User: The target is a DUF503 domain-containing protein from unclassified Fusibacter.

Target sequence: MEEDLMTIAVMTVILYTPMCHDLKCKRRIVKSTKDKLSGHFNVSVAECDYHEDYHRALIGIAMIGSDARYLEAKIQTVINFLEKTVTVDFDIVEQTIEKW

Starting nanobody: QVQLQESGGGLVQPGGSLRLSCAASGDGGDLRPVGWYRQAPGHQRELVAVKFRGGSTYYTESVKGRFTISRDNARKMVYLQMNSLKPEDTAVYYCNADILLSGSLYRYLYRYWGQGTQVTVSS

Predicted structure:
């Protein structure tokens, strides 16, 4: 086994935007969330689905490291950050850690 | 596969109350979120209420204080208690739910709709 040289964490988050009446409203919320995540963490962030639905958005977040336990802790830190900073309801849809 | 079936609609006088029920059947995953929409003749379907898994709710402005959404996860039921009904609440009411389907790579919440139940508020 020796070692996996790197570990990848992926999590997906759904944001709920029931107050929005158009895609512009939702996109503003999505952009704000992406900017906050990218500005606070070393992560890759993208809107991954529901692009034409103004009541929800799927956000993907990815990060890489050499240690699965470190990434598990970082995932929890990201979740705590979202709970404190996002102004809309959201759910964590999935999180996985894969070794390479 | 999940099916949603509404019940509890009917004719009621202004000021009256109705309780709509929505039963989820089939091998559905975790219900997130659950909600009610309505559509009056000649109008687009509009969001009425949503209940999120974490317990928070959203209501469209015209129904705040009069309608209450609730859920019973054990029975897979969603409810809409409608009080102080007004003629403008007349519509077909649709239950919906987003269902998280389990698998090795989760990507989709599937949105399911009921067939609707008529609510008519008329003197």
């Amino acid at each position: 086994m020796e070692e996996d040289l790197m570990t990848i964490a992926v999590m997906t988050v759904i944001l709920y935007t029931p107050m929005c009446h158009d895609l512009k409203c939702k996109r503003r919320i999505v952009k704000s969330t992406k900017d906050k995540l990218s500005g606070h963490f070393n992560v890759s962030v993208a809107e991954c689905d529901y692009h034409e639905d103004y009541h929800r958005a799927l956000i993907g977040i990815a990060m890489i490291g050499s240690d699965a336990r470190y990434l598990e802790a970082k995932i929890q830190t990201v979740i705590n950050f979202l709970e404190k900073t996002v102004t809309v309801d959201f759910d964590i849809v999935e999180q996985t850690i894969e070794k390479w | 596969q999940v099916q949603l079936q509404e019940s509890g609609g009917g004719l009621v006088q202004p000021g009256g109350s109705l309780r709509l029920s929505c039963a989820a059947s089939g091998d559905g995953g975790d219900l997130r979120p659950v909600g009610w929409y309505r559509q009056a003749p000649g109008h687009q379907r509009e969001l009425v209420a949503v209940k999120f898994r974490g317990g928070s709710t959203y209501y469209t402005e015209s129904v705040k204080g009069r309608f209450t959404i609730s859920r019973d996860n054990a029975r897979k039921m969603v409810y809409l208690q409608m009080n102080s009904l007004k003629p403008e609440d007349t519509a077909v009411y649709y239950c919906n739910a987003d269902i998280l389907l389990s698998g090795s790579l989760y990507r989709y919440l599937y949105r399911y709709w009921g067939q609707g139940t008529q609510v008519t508020v008329s003197s």

Reply: Every structure and binding verdict here comes from computation, with no experimental measurement behind it.

User: Numbering sequentially along each chain, what does L109I do?

Reply: Predicted affinity is higher, and this mutant becomes the current lead. The starting nanobody has no reliable placement on the target. With Ile109 in CDR3 it has one, resting that side chain against target strand residues Ile14 and Val93 while its backbone hydrogen-bonds to target Tyr50. Isoleucine branches close to the backbone, which may suit this hydrophobic surface.

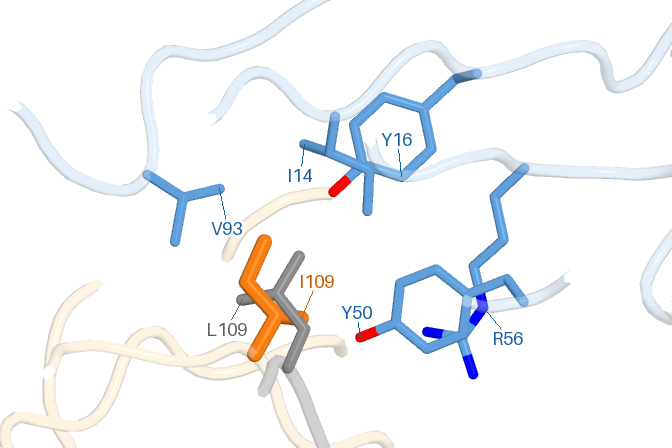
L109I beside target Ile14, Tyr50 and Val93, with the old side chain gray, the new one orange and target residues blue. Throughout, dashed lines are the polar contacts of just the one model drawn; the text goes by what most predictions agree on, which may be fewer bonds.

User: What about G54S/I109L/R111D?

Reply: It underperforms badly in silico and is dropped. In the lead, binder Gly54 makes no lasting contact, Ile109 covers the hydrophobic patch, and Arg111 lies against target Arg56. The mutant cannot be placed reliably. Restoring leucine is a plausible cause, though the other replacements may contribute.

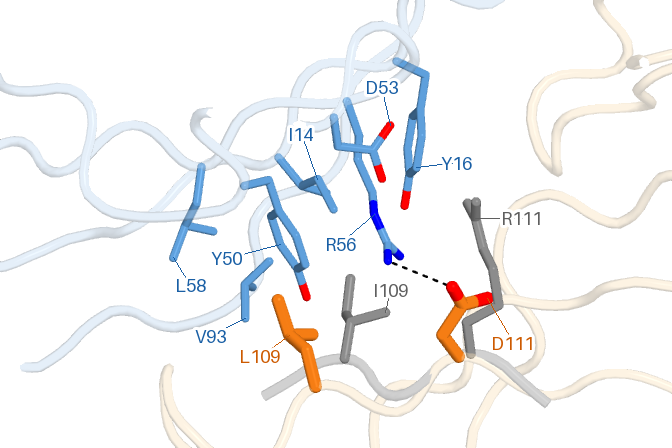
I109L and R111D near target Ile14, Arg56 and Val93.

User: How does R53T fare?

Reply: Predicted affinity is lower, so the lead stands. Binder Arg53, in CDR2, has no consistent partner in this lead, yet threonine leaves the binding orientation uncertain. The contacts do not explain why.

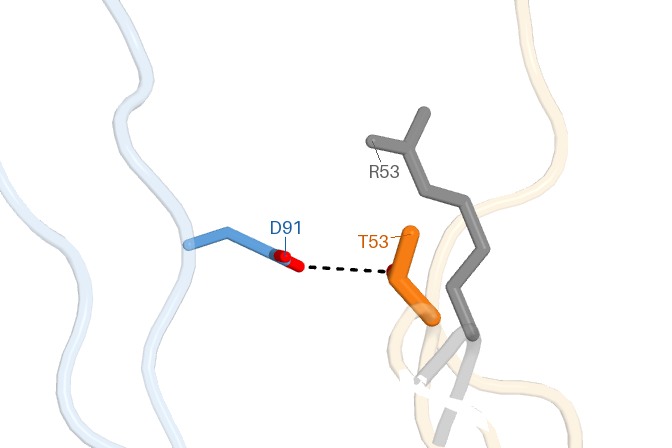
R53T with target Asp91.

User: And Y58I?

Reply: Predicted affinity is far lower, and tyrosine stays. Binder Tyr58, in CDR2, lies against Pro18 and Met19 in a target loop, whereas the mutant finds no dependable position. Isoleucine probably cannot reproduce the broad face of the ring.

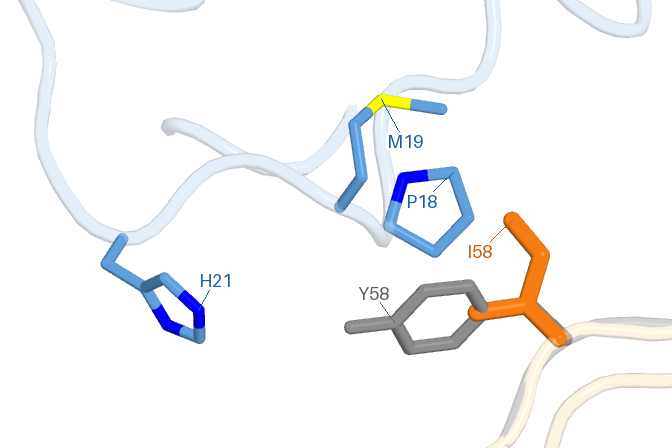
Y58I overlaid on the earlier design's pose, near target Pro18, Met19 and His21.

User: What happens with S56K?

Reply: The mutant falls far below the current lead in predicted affinity and is discarded. Binder Ser56, in CDR2, hydrogen-bonds to target loop residue Asp89; with lysine, no convincing complex emerges. Despite its complementary charge, lysine may be too long to replace that close bond.

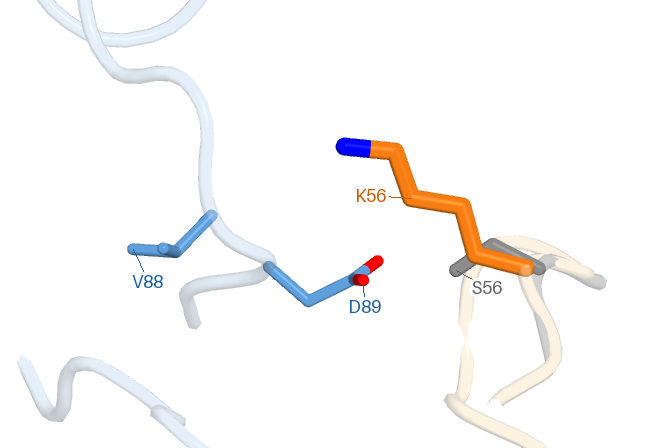
S56K overlaid on the earlier design's pose, beside target Val88 and Asp89.

User: What does P33G/S56N/L100P give?

Reply: It gives much lower predicted affinity, leaving the lead unchanged. Binder Pro33 in CDR1 meets target Tyr16, binder Ser56 bonds to target Asp89, and Leu100 in CDR3 touches target Val93. Changing all three leaves the placement unresolved, and no single replacement can take the blame.

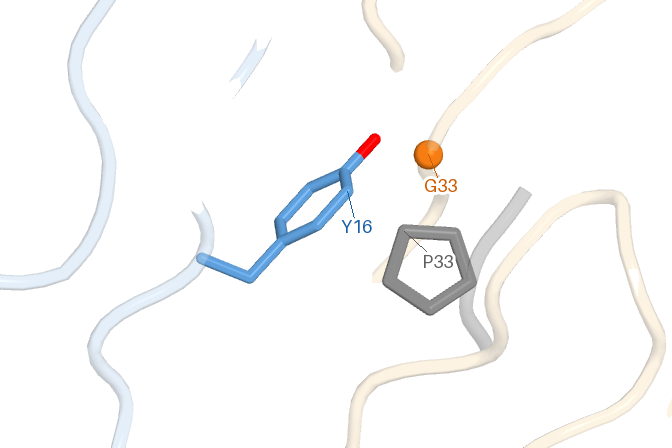
P33G next to target Tyr16.

User: How about R32G/R107T/R111Q?

Reply: This one strongly underperforms in silico and is set aside. The lead's Arg32, in CDR1, forms a salt bridge with target Asp91, while its CDR3 residues Arg107 and Arg111 lean on target Glu94 and Arg56, respectively. The mutant has no trustworthy docked arrangement, and the three effects cannot be separated.

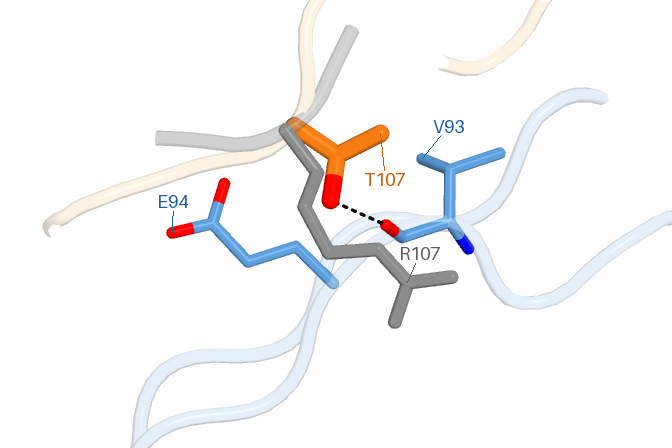
R107T beside target Val93 and Glu94.

User: And R107N?

Reply: It outperforms the current lead in silico and takes its place, keeping Ile109. Binder Arg107 simply rests against target Glu94. Asn107 contacts both Val93 and Glu94 on the target, hydrogen-bonding to the Val93 backbone and to Glu94, with a further bond from its own backbone to Glu94. The short amide seems well matched to this strand, apparently outweighing a lost bond between binder framework Tyr37 and target His55.

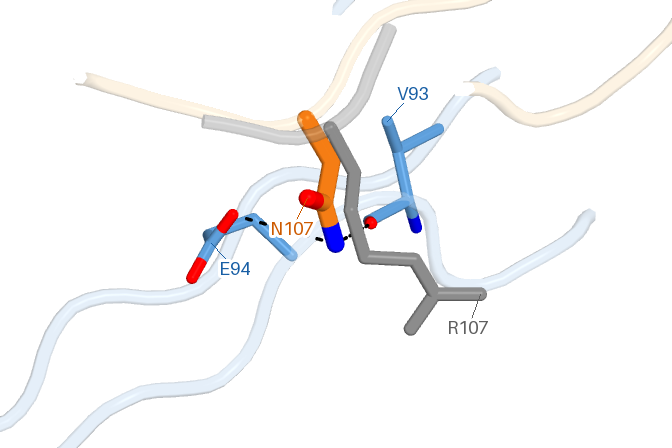
R107N beside target Val93 and Glu94.

User: What comes of R32L/R53T/S104G?

Reply: Predicted affinity is lower, so the combination is dropped. In this lead, binder Arg32 and Arg53 both form salt bridges with target Asp91. Leu32 only grazes it and target Tyr16, while Thr53 touches it and offers a neutral hydrogen bond. CDR3 position 104 has no regular partner either way, and binder Asp98 loses its bond to target Tyr16. Giving up both charge pairs may be the cost.

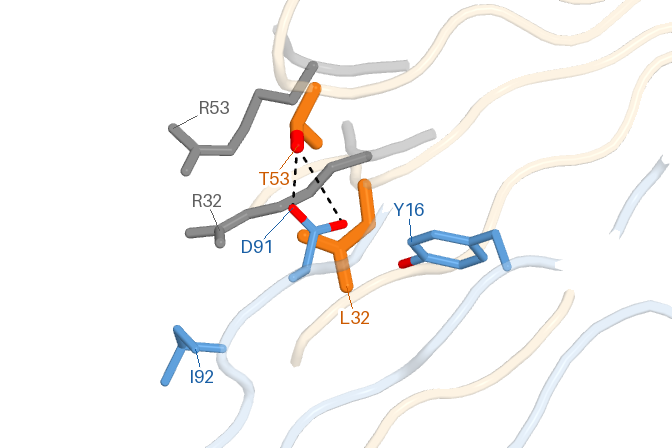
R32L and R53T near target Tyr16, Asp91 and Ile92.

User: What about R32L/P33A/R111Q?

Reply: Predicted affinity is higher, and all three replacements join the current lead. Binder Leu32 touches target Asp91 without the former salt bridge, and binder Ala33 preserves the contact with target Tyr16. Binder Gln111 stays against target Arg56 but removes a close pairing of positive charges. Elsewhere, binder Tyr37 regains its bond to target His55, and binder Val50 and Asp98 settle against target Pro18 and Tyr16. Reduced repulsion could explain the gain, but no replacement is isolated.

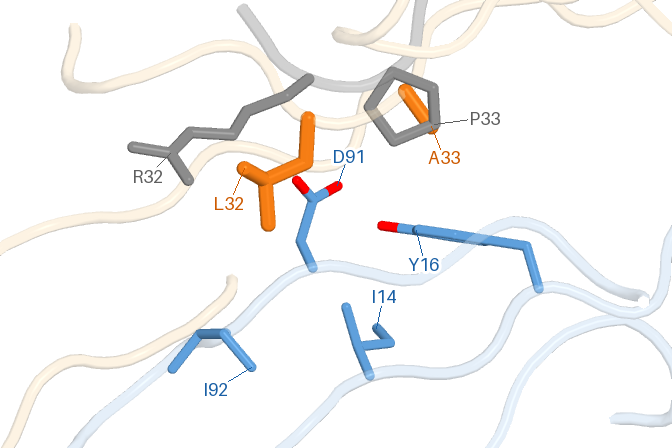
R32L and P33A near target Tyr16 and Asp91.

User: What does R53T do in this background?

Reply: It underperforms by a wide margin in silico, so arginine stays. Binder Thr53 touches and hydrogen-bonds to target Asp91, but the salt bridge is gone. Binder Leu32, Val50 and Asp98 lose packing, although Gln111 gains a bond to target Asp53. With binder position 32 already neutral, Arg53 probably supplies the charge this site needs.

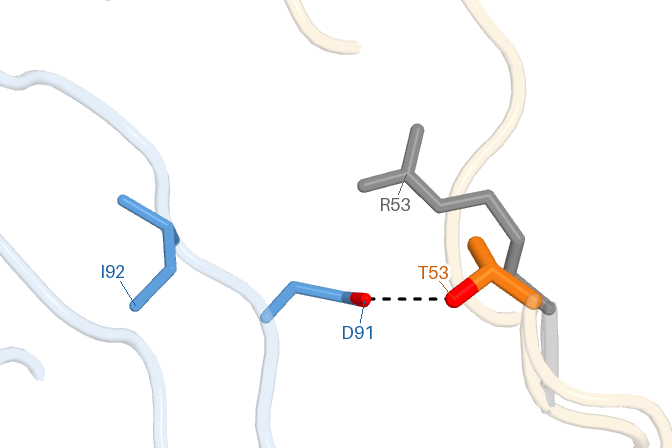
R53T with target Asp91 and Ile92.

User: How does L100I compare?

Reply: Its predicted affinity is lower, and leucine is retained. Both side chains reach target Val93, but with isoleucine, binder Val50, Asp98 and Asn107 lose packing, while binder Asn96 gains a bond to target Arg56. The different branching may nudge the surrounding interface out of position.

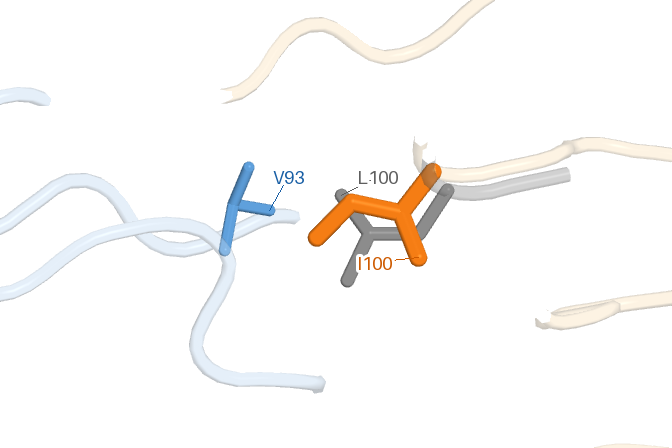
L100I against target Val93.

User: And N107T?

Reply: The mutant underperforms in silico, so asparagine remains. Binder Thr107 rests on target Glu94 but lacks asparagine's hydrogen bonds to that residue and to the target Val93 backbone. This suggests that the amide's reach and geometry matter beyond simply being small and polar.

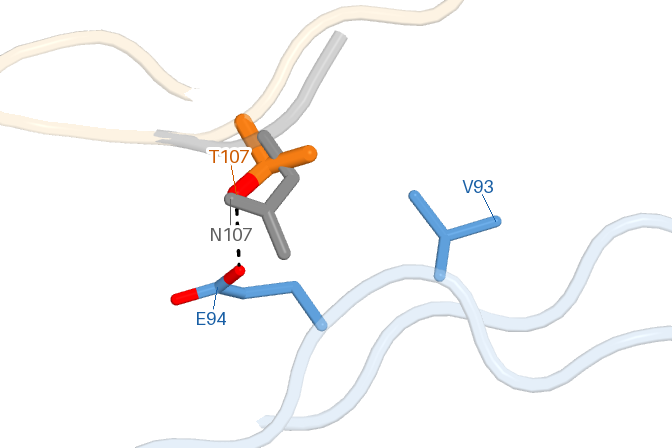
N107T beside target Val93 and Glu94.

User: What is the result for G54S/L100I/Y106H?

Reply: Predicted affinity is lower, and the lead holds. Binder Ser54 brushes target Asp89, where glycine has no stable contact, and CDR3 position 106 only skims target Glu94 with either ring. Binder Ile100 still meets target Val93. The packing lost elsewhere matches that lost with L100I alone, which could account for the result.

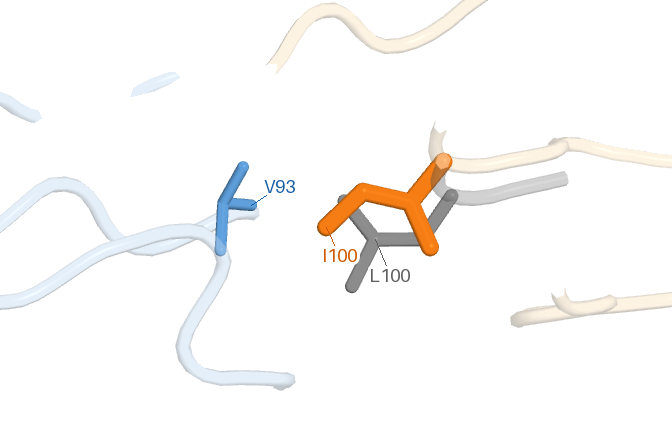
L100I with target Val93.

User: How about R53N?

Reply: Predicted affinity is much lower, so the replacement is rejected. Binder Asn53 hardly reaches target Asp91, where arginine forms a salt bridge. Binder Val50 also leaves target Pro18, and binder Asp98 loses its hold on target Tyr16. As with threonine, a shorter, neutral side chain seems a poor substitute.

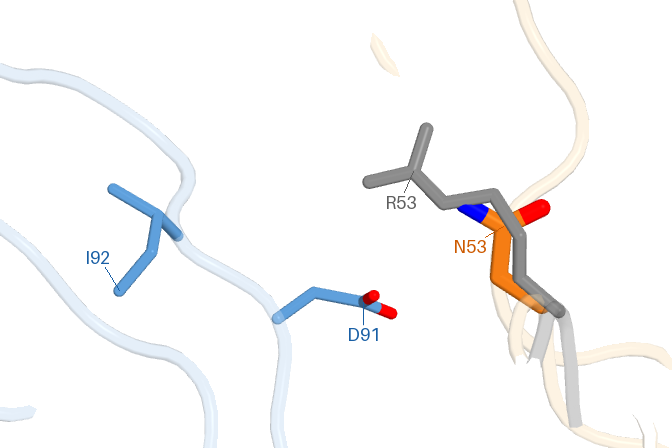
R53N near target Asp91 and Ile92.

User: What does L100P do by itself?

Reply: It underperforms heavily in silico and is not kept. Binder Pro100 gives up leucine's contact with target Val93 and finds no other, while binder Leu32, Val50 and Asp98 lose packing too. Proline has less reach and may also distort the CDR3 backbone.

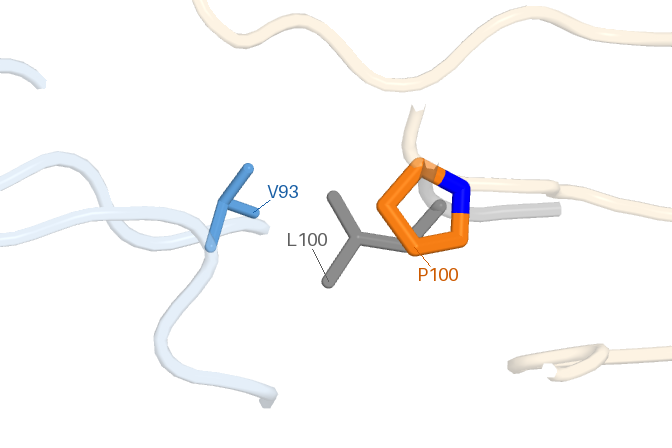
L100P near target Val93.

User: And S56K on the current lead?

Reply: Predicted affinity is lower, so serine stays. This time the mutant has a defined position, with binder Lys56 lying against target Asp89. Serine's hydrogen bond disappears and no salt bridge replaces it, suggesting that opposite charges help little without suitable geometry.

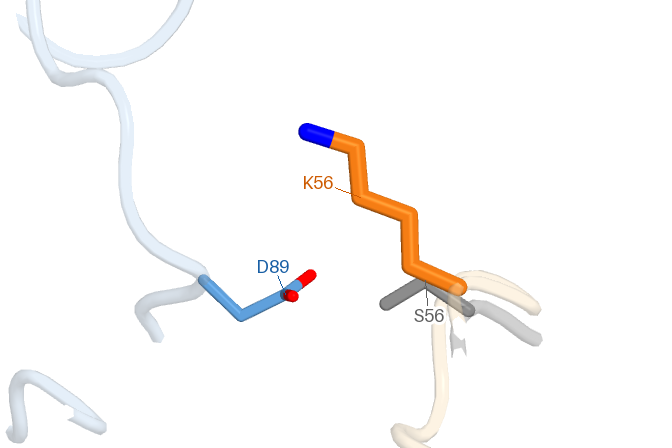
S56K beside target Asp89.

User: What happens with L100Q?

Reply: The mutant has far lower predicted affinity and is discarded. Binder Gln100 keeps contact with target Val93 and adds a hydrogen bond to its backbone. However, binder Asn107 loses its packing there and a bond to target Glu94, and binder Leu32 parts from target Asp91. A polar group here may disrupt more than its new bond repays.

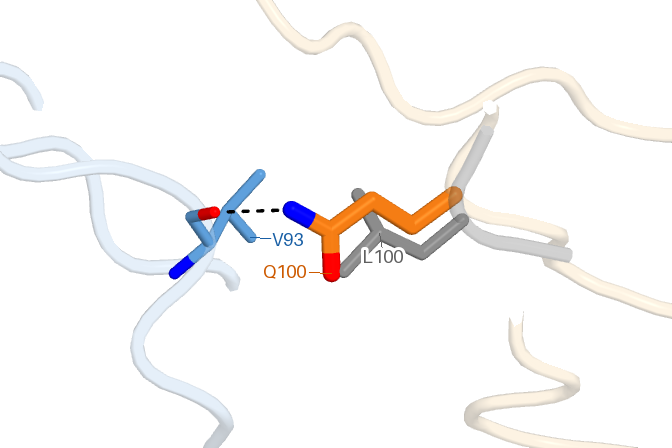
L100Q against target Val93.

User: How does R53T/S104G/Y106H fare?

Reply: It underperforms in silico, and the lead is unchanged. Binder Thr53 trades the salt bridge with target Asp91 for a hydrogen bond and packing, while position 104 stays unengaged. Binder His106 bonds to target Glu94, which tyrosine only skims, but binder Asn107 loses a bond there, and Val50 and Asp98 lose packing. The drop is smaller than with R53T alone, so the accompanying replacements may partly compensate.

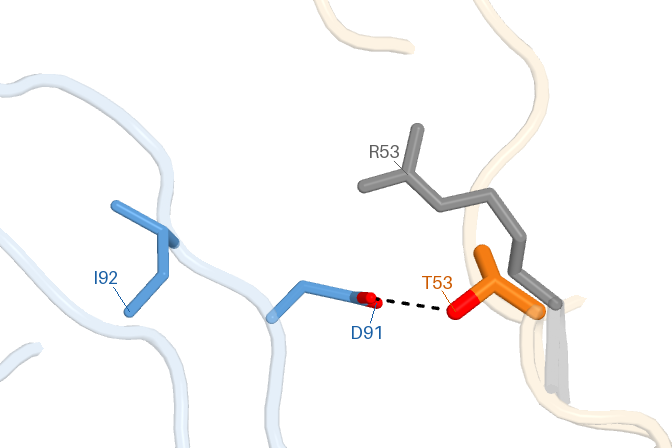
R53T beside target Asp91 and Ile92.

User: Which design comes out best overall?

Reply: The nanobody carrying R32L/P33A/R107N/L109I/R111Q does. Its predicted affinity is far higher than the starting design's, though confidence in the modelled interface is only moderate.

Its sequence: QVQLQESGGGLVQPGGSLRLSCAASGDGGDLLAVGWYRQAPGHQRELVAVKFRGGSTYYTESVKGRFTISRDNARKMVYLQMNSLKPEDTAVYYCNADILLSGSLYNYIYQYWGQGTQVTVSS

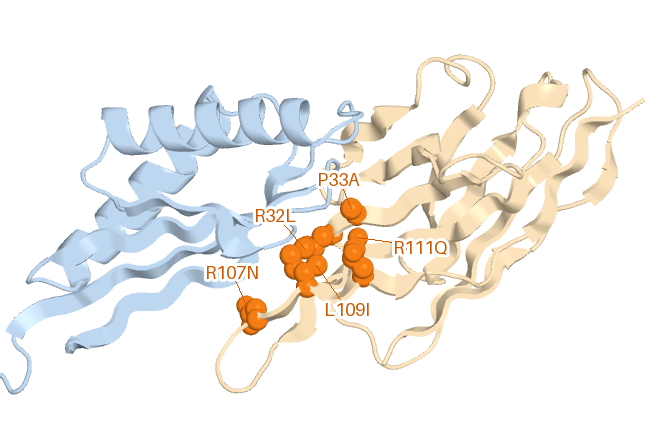
The whole final complex, with the target pale blue, the binder pale orange and side chains that differ from the start as orange spheres.

User: What does this target want from a binder?

Reply: The predictions favor closely fitted hydrophobic side chains over the target's strands: binder Ile109 on target Ile14 and Val93, and binder Leu100 on Val93. Leucine and isoleucine are not interchangeable at either position. Around target Pro18, they favor an aromatic ring at binder position 58, accompanied by binder Leu47, Val50 and Phe52.

Among polar contacts, they favor binder Asn107 bonding along target Val93 and Glu94, positively charged binder Arg53 at target Asp91, and the small hydroxyl of binder Ser56 at target Asp89. Binder Asp98 engages target Tyr16 and Arg56, and binder Tyr37 bonds to target His55, though neither is varied. Binder Leu32, Ala33 and a neutral Gln111 beside target Arg56 are supported only as a group.

The predictions argue against short neutral residues at binder position 53, lysine at 56, isoleucine at 58, proline or glutamine at 100, and threonine or arginine at 107. They favor keeping the surrounding contacts intact over adding a hydrogen bond at their expense.